The binder covers a surface of cystatin-A-like isoform X1 from Characoidei that runs from a tryptophan-bearing loop, across a β-sheet, over a leucine- and proline-rich stretch and onto a C-terminal helix. It is a 92-residue minibinder, and meets this surface mainly with its third and fourth helices and neighbouring loops.

Target sequence: MTSAMPGGWTDWKDANEEVKELCKKVKPIVEKQTGKQFAVFETLTFRTQIVAGKNYNIKVYAGNNMCAVLEFWQKLDGEIAVVRCVLLPLPSVEFYEKYTA

Starting binder: SLSRIRLSKKSADKAIKILEELAERLKEKEELYRFVMEAKEAVKSGASIRTILKALRKIAWALSDELDINIDDSNALMKLSSIVEEEIKKNQ

Here is the predicted structure of the unmutated complex.
């Protein structure tokens, strides 16, 4: 039965050094695709799925109450492909309370 | 504080429309749908900006867990965040 979910997704994990290095490689690809420059690009959490290589989902804090959700495939040879990025607001009470104090 | 600020009637109506459209797109995703409906109820009941921000953040985090995030859903959250920001600015 367990083979019925080959390469299931892991739980979300806190970023480690390996994933932070992958994000450094992916950042310029995302900047080219979106036409945006990210002064803040802090890797938060990730999860992986075993395929021929590895699929990644990574949550990145992109500053200004924005989250970037990255999706990409790392092939067996280490090449990064099929990069996708979605920007989401990440509203924070703490961020806005400074304006109403 | 944010606890003392409320959306105007006009801003609340605008937010409710966005939340209804978001709920329709997400109705097959039980947790997301529930969080969107909670946010809609918070707006309808005249909840504070603080409560509304927390509700929007719950939606945002849950949406960030999805494998294929629909750009229309991310845009809806951006519009909702803008409505809240405008209300906060009016009260400074």
């Amino acid at each position: 039965m367990t083979s019925a979910m080959p390469g299931g997704w892991t739980d979300w994990k806190d970023a480690n050094e390996e994933v932070k290095e992958l994000c450094k490689k992916v950042k310029p690809i995302v900047e080219k695709q979106t036409g945006k420059q990210f002064a803040v690009f802090e890797t938060l959490t990730f999860r992986t799925q075993i395929v021929a290589g590895k699929n990644y989902n990574i949550k990145v804090y992109a500053g200004n109450n924005m989250c970037a959700v990255l999706e990409f495939w790392q092939k067996l040879d280490g090449e990064i492909a099929v990069v996708r990025c979605v920007l989401l607001p990440l509203p924070s009470v703490e961020f806005y309370e400074k304006y109403t104090a | 504080s944010l606890s003392r600020i409320r959306l105007s009637k006009k801003s609340a109506d605008k937010a409710i429309k966005i939340l209804e459209e978001l709920a329709e797109r997400l109705k097959e995703k039980e947790e997301l749908y529930r969080f969107v409906m909670e946010a809609k109820e918070a707006v309808k009941s005249g909840a504070s900006i603080r409560t509304i921000l927390k509700a929007l953040r719950k939606i945002a985090w849950a949406l960030s867990d999805e494998l294929d995030i629909n750009i229309d859903d991310s845009n809806a959250l951006m519009k909702l965040s803008s409505i809240v920001e405008e209300e906060i600015k009016k009260n400074q």

Nobody has measured binding here; every structure and outcome comes from a prediction model. Each mutant alters the binder and is compared with the template, the best design so far.

## Mutant 1: position 2

Q: True or false: the p.Leu2Val mutant and the template are predicted to bind about equally?

A: True. In the binder's N-terminal loop, Leu2 lies against Val93, Tyr96, Glu97 and Thr100 of the target's helix. The shorter valine keeps Tyr96 and Glu97 and adds a backbone hydrogen bond to Glu97. Binder Ser1 also bonds to Glu97, perhaps offsetting the lost reach. The template stays.

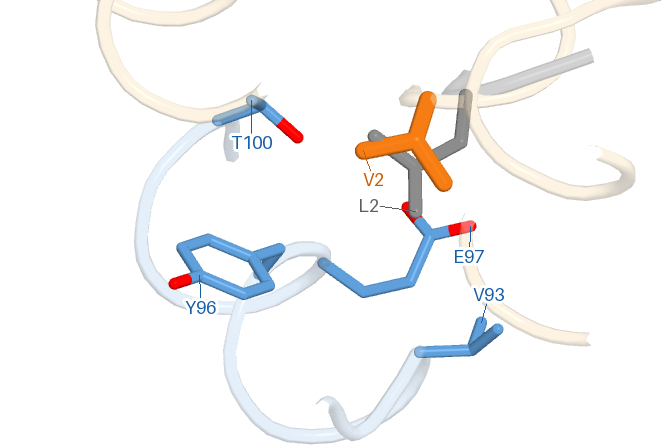
p.Leu2Val beside target Val93, Tyr96, Glu97 and Thr100, with the old side chain gray, the new one orange and target residues blue. These views use one predicted model apiece and draw its polar contacts as dashes; the description keeps to bonds found in a majority of the models.

## Mutant 2: position 68

Q: Is the predicted effect of p.Asp68Asn on affinity positive, negative or null?

A: Null. Asp68, in the loop between helices 3 and 4, forms a salt bridge with target Arg84 but sits near the like-charged Glu71. Neutral asparagine removes both attraction and repulsion, which may cancel, and makes a backbone hydrogen bond to Glu71. Asp68 stays.

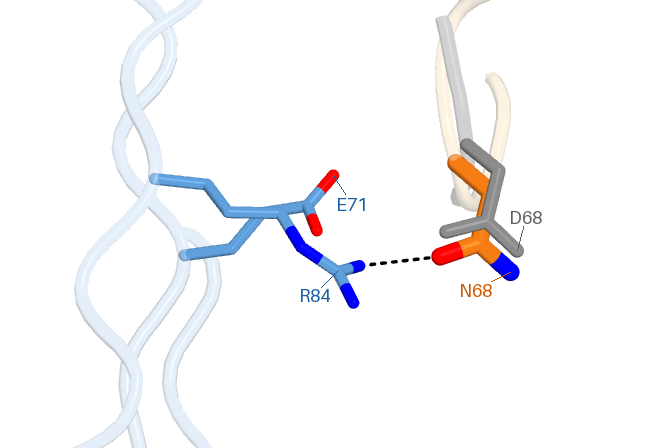
p.Asp68Asn with target Glu71 and Arg84.

## Mutant 3: positions 1 and 54

Q: Do p.Ser1Gln and p.Lys54Trp together make a weaker binder?

A: Yes, weaker in the prediction. Either residue at the N-terminus only grazes target Thr100, and tryptophan in helix 3 meets target Val93 as lysine does. However, binder Arg57 loses its hold on target Leu90. The bulky ring may disturb this neighbour, though neither mutation is tested alone. Both are dropped.

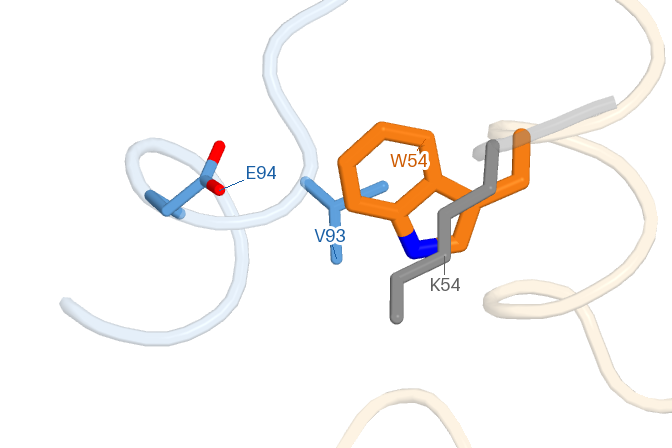
p.Lys54Trp with target Val93 and Glu94.

## Mutant 4: positions 67 and 69

Q: Should we worry that p.Leu67Lys with p.Ile69Ala might wreck binding?

A: Yes, binding is predicted to worsen greatly. In the loop after helix 3, Leu67 rests on target Trp9 and Arg47, while Ile69 covers target Val69, Val86 and Leu88. Lysine only skims Arg47 and Glu71, and alanine reaches just Val86. Stripping hydrophobic cover from the sheet is the likely cost, and the template stays.

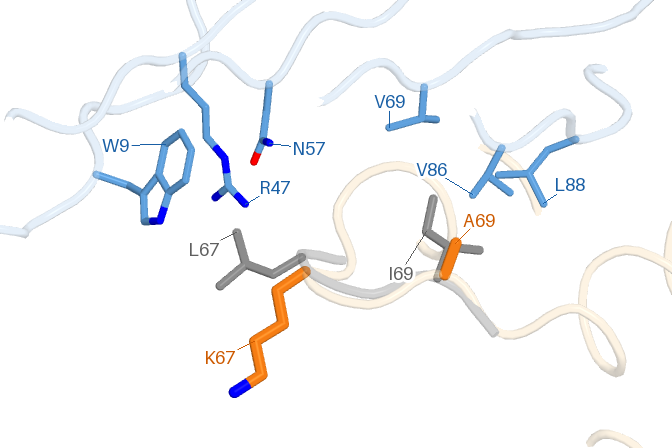
p.Leu67Lys and p.Ile69Ala with target Trp9, Arg47, Asn57, Val69, Val86 and Leu88.

## Mutant 5: positions 65 and 74

Q: Agree or disagree: the mutant with p.Asp65Ser and p.Ser74Ala binds better than the template?

A: Agree, it is predicted to bind better. At the end of helix 3, Ser65 trades aspartate's salt bridge with target Lys59 for a hydrogen bond, and still touches target Trp12 without bonding to it. In helix 4, Ala74 only brushes target Leu88, which serine lies against. Binder Trp61 gains a backbone hydrogen bond to Lys59.

These contacts do not clearly explain the gain, although alanine generally favors a helix. The pair enters the template together.

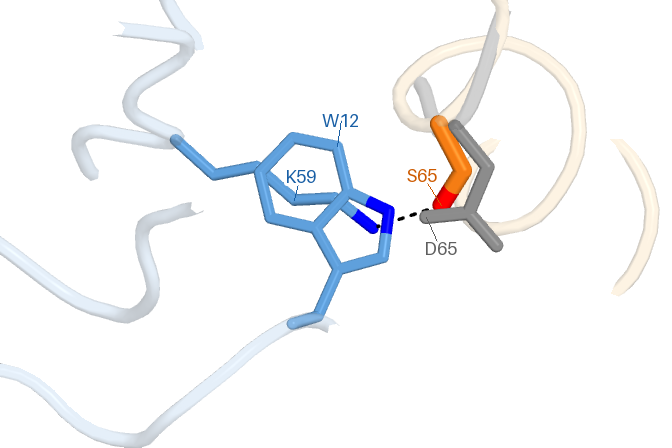
p.Asp65Ser with target Trp12 and Lys59.

## Mutant 6: positions 57 and 78

Q: In the model, does p.Arg57Gln with p.Met78Val tighten or loosen the complex?

A: It loosens the modelled complex markedly. From helix 3, Arg57 lies along target Leu90 and Pro91 and hydrogen-bonds to their backbone; glutamine scarcely reaches Pro91. From helix 4, Met78 spans target Met66, Leu88 and Pro89; valine keeps only Pro89. Both replacements appear too short, and neither is kept.

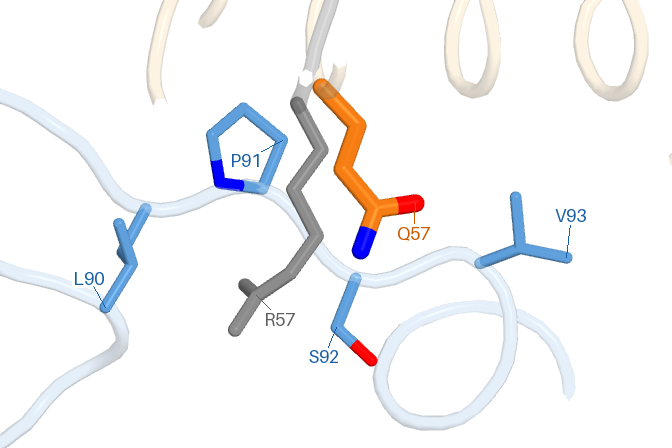
p.Arg57Gln with target Leu90, Pro91, Ser92 and Val93.

## Mutant 7: positions 60 and 64

Q: True or false: the mutant with p.Ala60Gln and p.Ser64Asp binds about as well as the template?

A: False; it is predicted to bind far worse. In the template's helix 3, Ala60 touches target Leu90, and Ser64 sits by target Leu88 while hydrogen-bonding to Lys59. The mutant cannot be placed reliably, so its contacts are unknown. Added bulk or charge may not fit this close approach. The template stays.

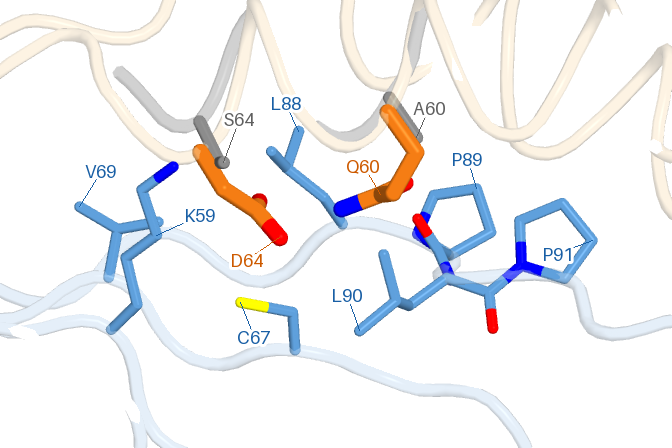
p.Ser64Asp and p.Ala60Gln laid onto the template's pose, near target Lys59, Leu88, Pro89 and Leu90.

## Mutant 8: positions 65 and 81

Q: Is the computed effect of p.Ser65Asp with p.Ser81Ala on affinity positive, negative or null?

A: Null. Restoring aspartate recovers the salt bridge to target Lys59 and the hydrogen bond to Trp12. In helix 4, Ala81 meets target Pro89 as serine does. Position 65 seems to accept either residue, which cautions against crediting Ser65 alone for the earlier gain. Both serines stay.

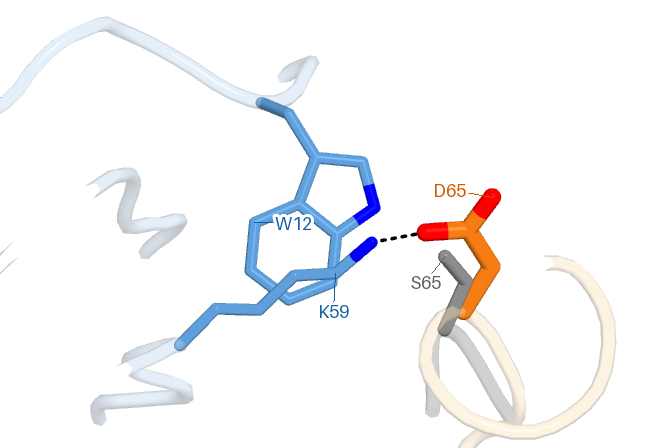
p.Ser65Asp with target Trp12 and Lys59.

## Mutant 9: positions 50 and 61

Q: Do p.Arg50Asn and p.Trp61Glu together weaken the binder?

A: Yes, predicted binding is weaker. Both sit in helix 3. Arg50 leans on target Val93 and forms a salt bridge with Glu97, which asparagine hardly reaches. Trp61 spreads over target Leu44, Thr45, Lys59 and Leu90; glutamate only grazes Lys59 and Leu90. Its charge seemingly cannot make up for the lost ring and salt bridge, and the pair is dropped.

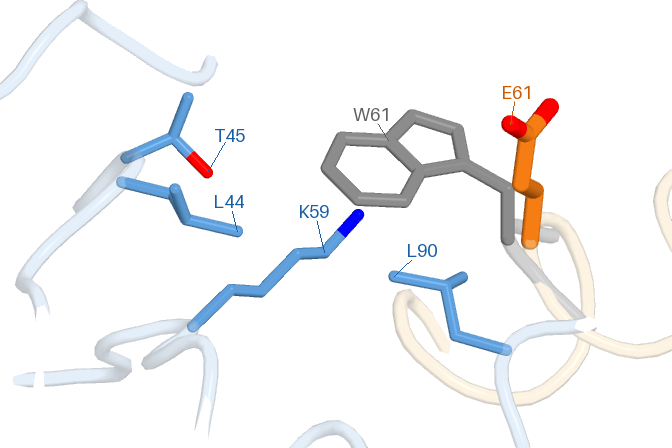
p.Trp61Glu with target Leu44, Thr45, Lys59 and Leu90.

## Mutant 10: positions 50 and 69

Q: Is there reason to fear that p.Arg50His with p.Ile69Val spoils binding?

A: Yes, binding is predicted to worsen. Histidine keeps target Val93 but loses the salt bridge to Glu97. The binder's new loop valine preserves isoleucine's contacts with target Val69 and Val86 and adds a backbone hydrogen bond to Arg84. The missing salt bridge is the more obvious suspect, though it is not isolated. The template stays.

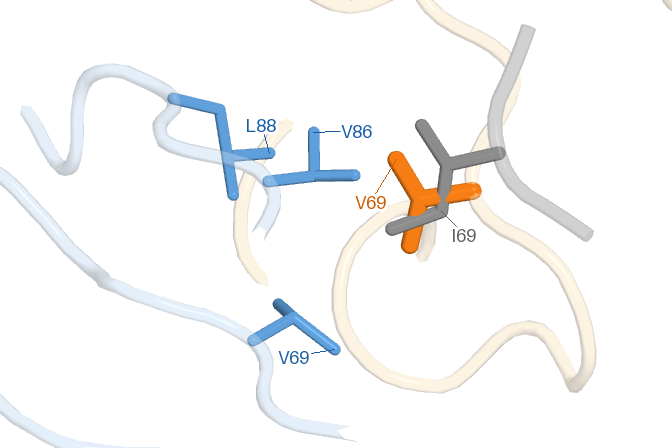
p.Ile69Val with target Val69, Val86 and Leu88.

## Mutant 11: positions 57 and 88

Q: Agree or disagree: p.Arg57Leu with p.Ile88Tyr gives a better binder than the template?

A: Disagree; predicted binding is far worse. The model finds no trustworthy arrangement for this complex. Leucine's side chain cannot donate the hydrogen bonds that Arg57 gives to the backbone of target Leu90 and Pro91. Tyrosine may also crowd the spot where Ile88, in helix 4, meets target Tyr96. Neither is kept.

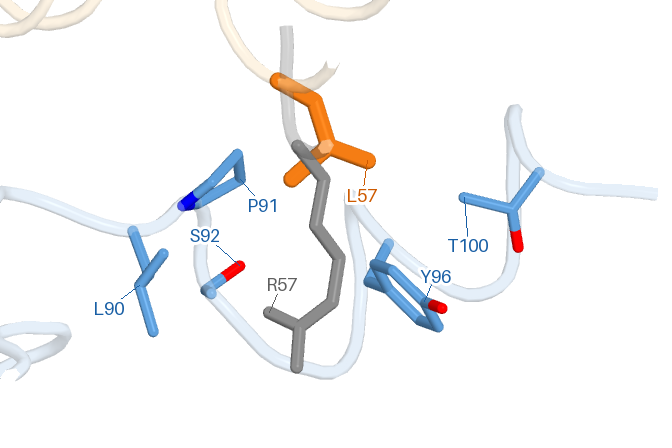
p.Arg57Leu with target Leu90, Pro91, Ser92, Tyr96 and Thr100.

## Mutant 12: position 88

Q: Does p.Ile88Arg tighten or loosen the modelled complex?

A: It loosens it. Isoleucine rests against the ring of target Tyr96, whereas arginine finds no lasting partner. The binder shifts, and its Leu2 leaves target Val93, Tyr96 and Glu97. A compact hydrophobic side chain here probably helps seat this whole end of the interface. Ile88 stays.

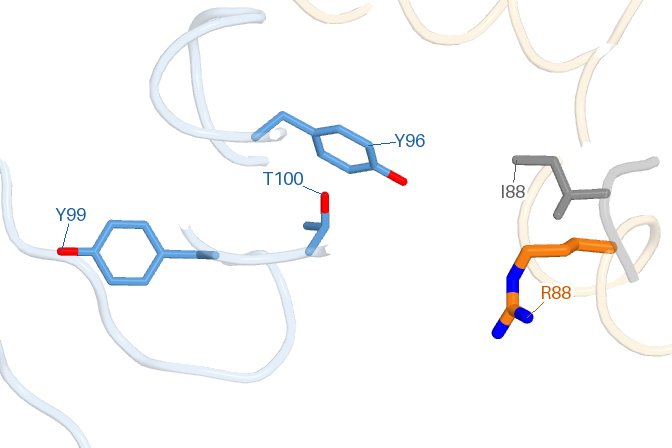
p.Ile88Arg with target Tyr96, Tyr99 and Thr100.

## Mutant 13: positions 50 and 78

Q: True or false: the mutant with p.Arg50Phe and p.Met78Ile binds about as well as the template?

A: False; it is computed to bind much worse. Phenylalanine abandons target Val93 and Glu97 for Tyr96 and Thr100, and binder Leu2, Leu53 and Lys54 all lose Val93. Isoleucine keeps target Met66 but not Leu88 or Pro89, perhaps lacking methionine's flexible reach. Either change could be responsible, and both are dropped.

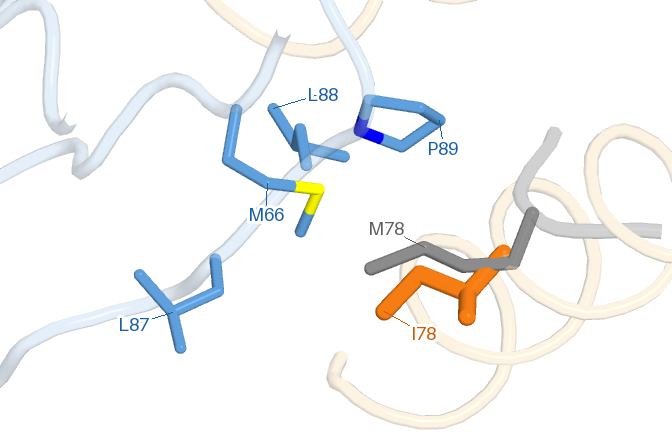
p.Met78Ile with target Met66, Leu87, Leu88 and Pro89.

## Mutant 14: position 53

Q: Is the modelled effect of p.Leu53Phe on affinity positive, negative or null?

A: Strongly negative. Leu53, in helix 3, fits against both Val93 and Tyr96 of the target. Phenylalanine retains only Tyr96, while binder Lys54 loses target Val93 and binder Trp61 loses target Leu44. Both side chains are hydrophobic, so shape probably decides: the rigid ring may prop the helix away. Leu53 stays.

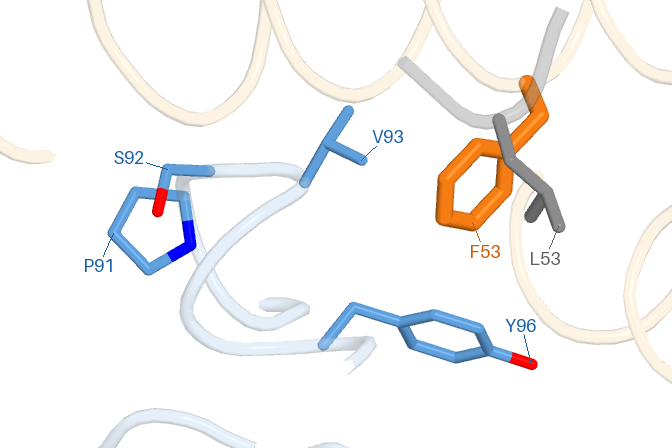
p.Leu53Phe with target Pro91, Ser92, Val93 and Tyr96.

## Mutant 15: positions 61 and 64

Q: Do p.Trp61Glu and p.Ser64His together make a weaker binder?

A: Yes, far weaker by prediction. No dependable binding position emerges. Glutamate again removes the broad ring over target Leu44, Lys59 and Leu90, and histidine puts bulk where serine hydrogen-bonds to Lys59. Both mutants that enlarge position 64 fare this way, suggesting limited room, though each carries another mutation. The template stays.

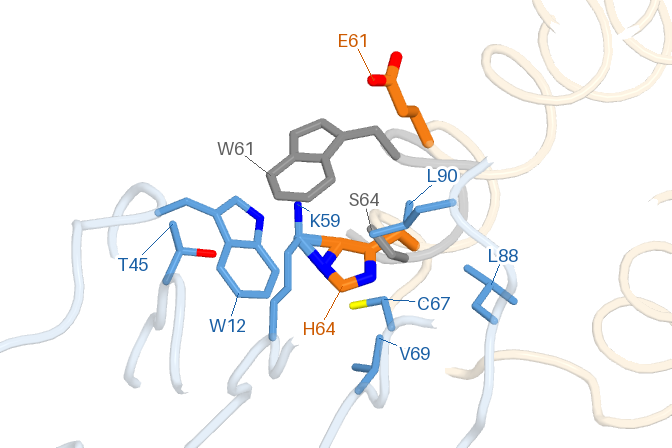
p.Ser64His and p.Trp61Glu near target Trp12, Thr45, Lys59, Leu88 and Leu90.

## Mutant 16: position 35

Q: Should we worry that p.Phe35Leu might ruin binding?

A: No, it seems to leave predicted binding alone. Position 35 lies in helix 2, where neither residue keeps contact with the target. A hydrophobic swap away from the interface plausibly matters little as long as the fold holds. Phe35 stays.

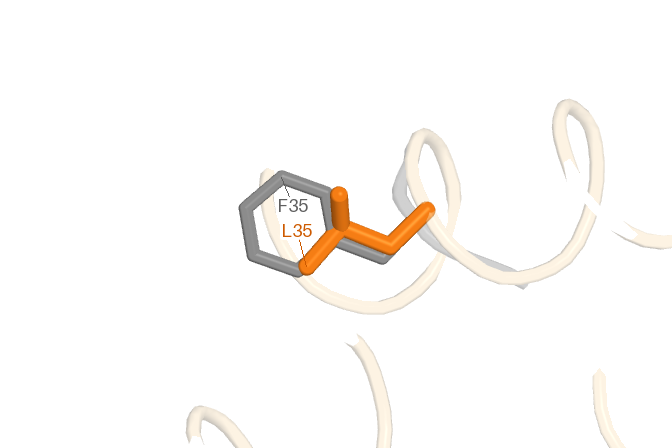
p.Phe35Leu, with no target residue close enough to be drawn.

## Mutant 17: position 92

Q: Agree or disagree: the p.Gln92Asn mutant binds better than the template?

A: Disagree; the prediction is about equal. At the binder's C-terminus, both amides touch target Tyr99 and hydrogen-bond to its backbone. The flexible chain end presumably absorbs the difference in length. Gln92 stays.

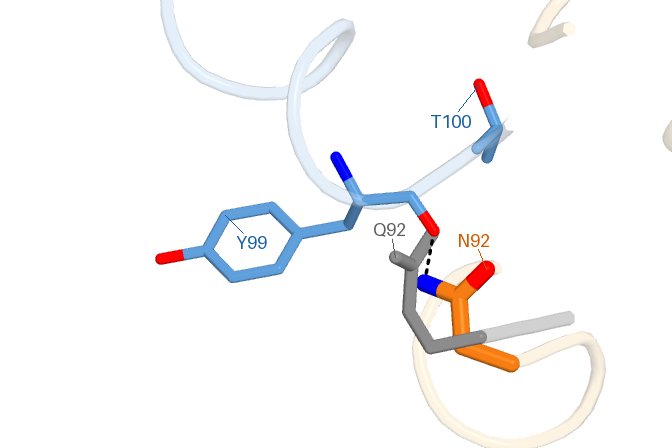
p.Gln92Asn with target Tyr99 and Thr100.

## Mutant 18: position 2

Q: In the model, does p.Leu2Ala tighten or loosen the complex?

A: It loosens the modelled complex greatly. Alanine holds none of leucine's contacts with target Val93, Tyr96, Glu97 and Thr100. The binder moves, its Arg50 loses the salt bridge to Glu97, and its Leu53 leaves Val93. Since valine is tolerated, this position seems to need more hydrophobic bulk than a methyl group supplies. Leu2 stays.

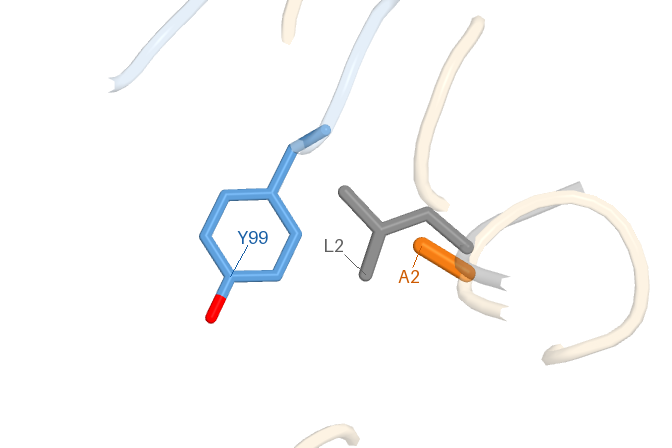
p.Leu2Ala near target Tyr99, with the old binder laid onto the new pose.

## Mutant 19: position 60

Q: True or false: the p.Ala60Ser mutant and the template bind about equally?

A: False; the mutant is predicted to bind better. In helix 3, alanine simply touches target Leu90, whereas serine hydrogen-bonds to the backbone of target Pro89. Binder Trp61 loses its backbone bond to target Lys59, but the trade appears worthwhile. The hydroxyl probably satisfies a backbone carbonyl while adding little bulk. Ser60 joins the template.

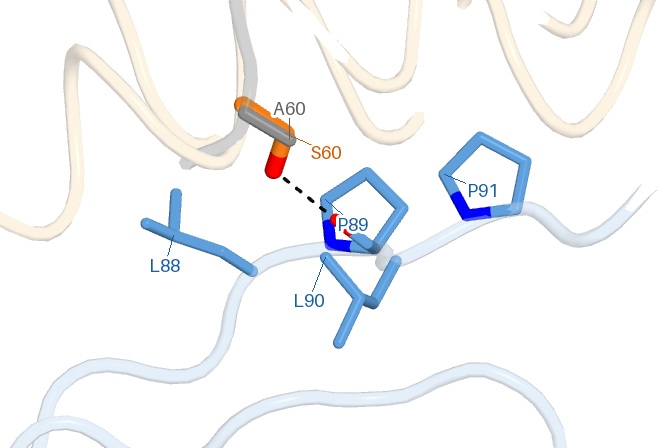
p.Ala60Ser with target Leu88, Pro89, Leu90 and Pro91.

## What the target wants

The best design carries p.Ala60Ser, p.Asp65Ser and p.Ser74Ala. It is predicted to bind better than the starting binder, with a confidently modelled interface.

Final binder: SLSRIRLSKKSADKAIKILEELAERLKEKEELYRFVMEAKEAVKSGASIRTILKALRKISWALSSELDINIDDANALMKLSSIVEEEIKKNQ

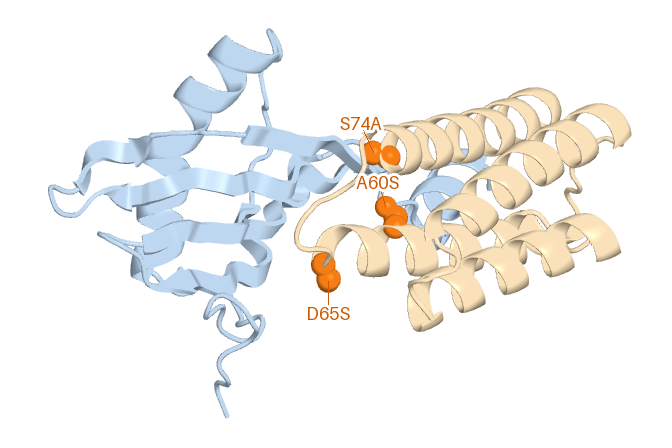
The final complex, with the target pale blue, the binder pale orange and side chains that differ from the start as orange spheres.

Against the target's helix, around Val93 and Tyr96, the predictions favor medium-sized aliphatic side chains: leucine or valine at binder position 2, leucine at 53 and isoleucine at 88. Beside target Pro89, they favor a small hydrogen-bond donor, serine, at 60. Single mutations support these preferences.

Paired mutations give less certain guidance. The predictions favor keeping binder Arg50 opposite target Glu97, and binder Arg57 along the backbone of target Leu90 and Pro91. Over the sheet and its adjoining loops, they favor the binder's broad Trp61, small Ser64 and hydrophobic Leu67, Ile69 and Met78. Ser65 and Ala74 earn their place together, while binder positions 35, 68 and 92 accept the conservative swaps tried.

The predictions argue against alanine at 2, an aromatic ring at 53 and arginine at 88 and, more tentatively, against going larger than serine at 60 or 64 or trimming the side chains that cover the sheet.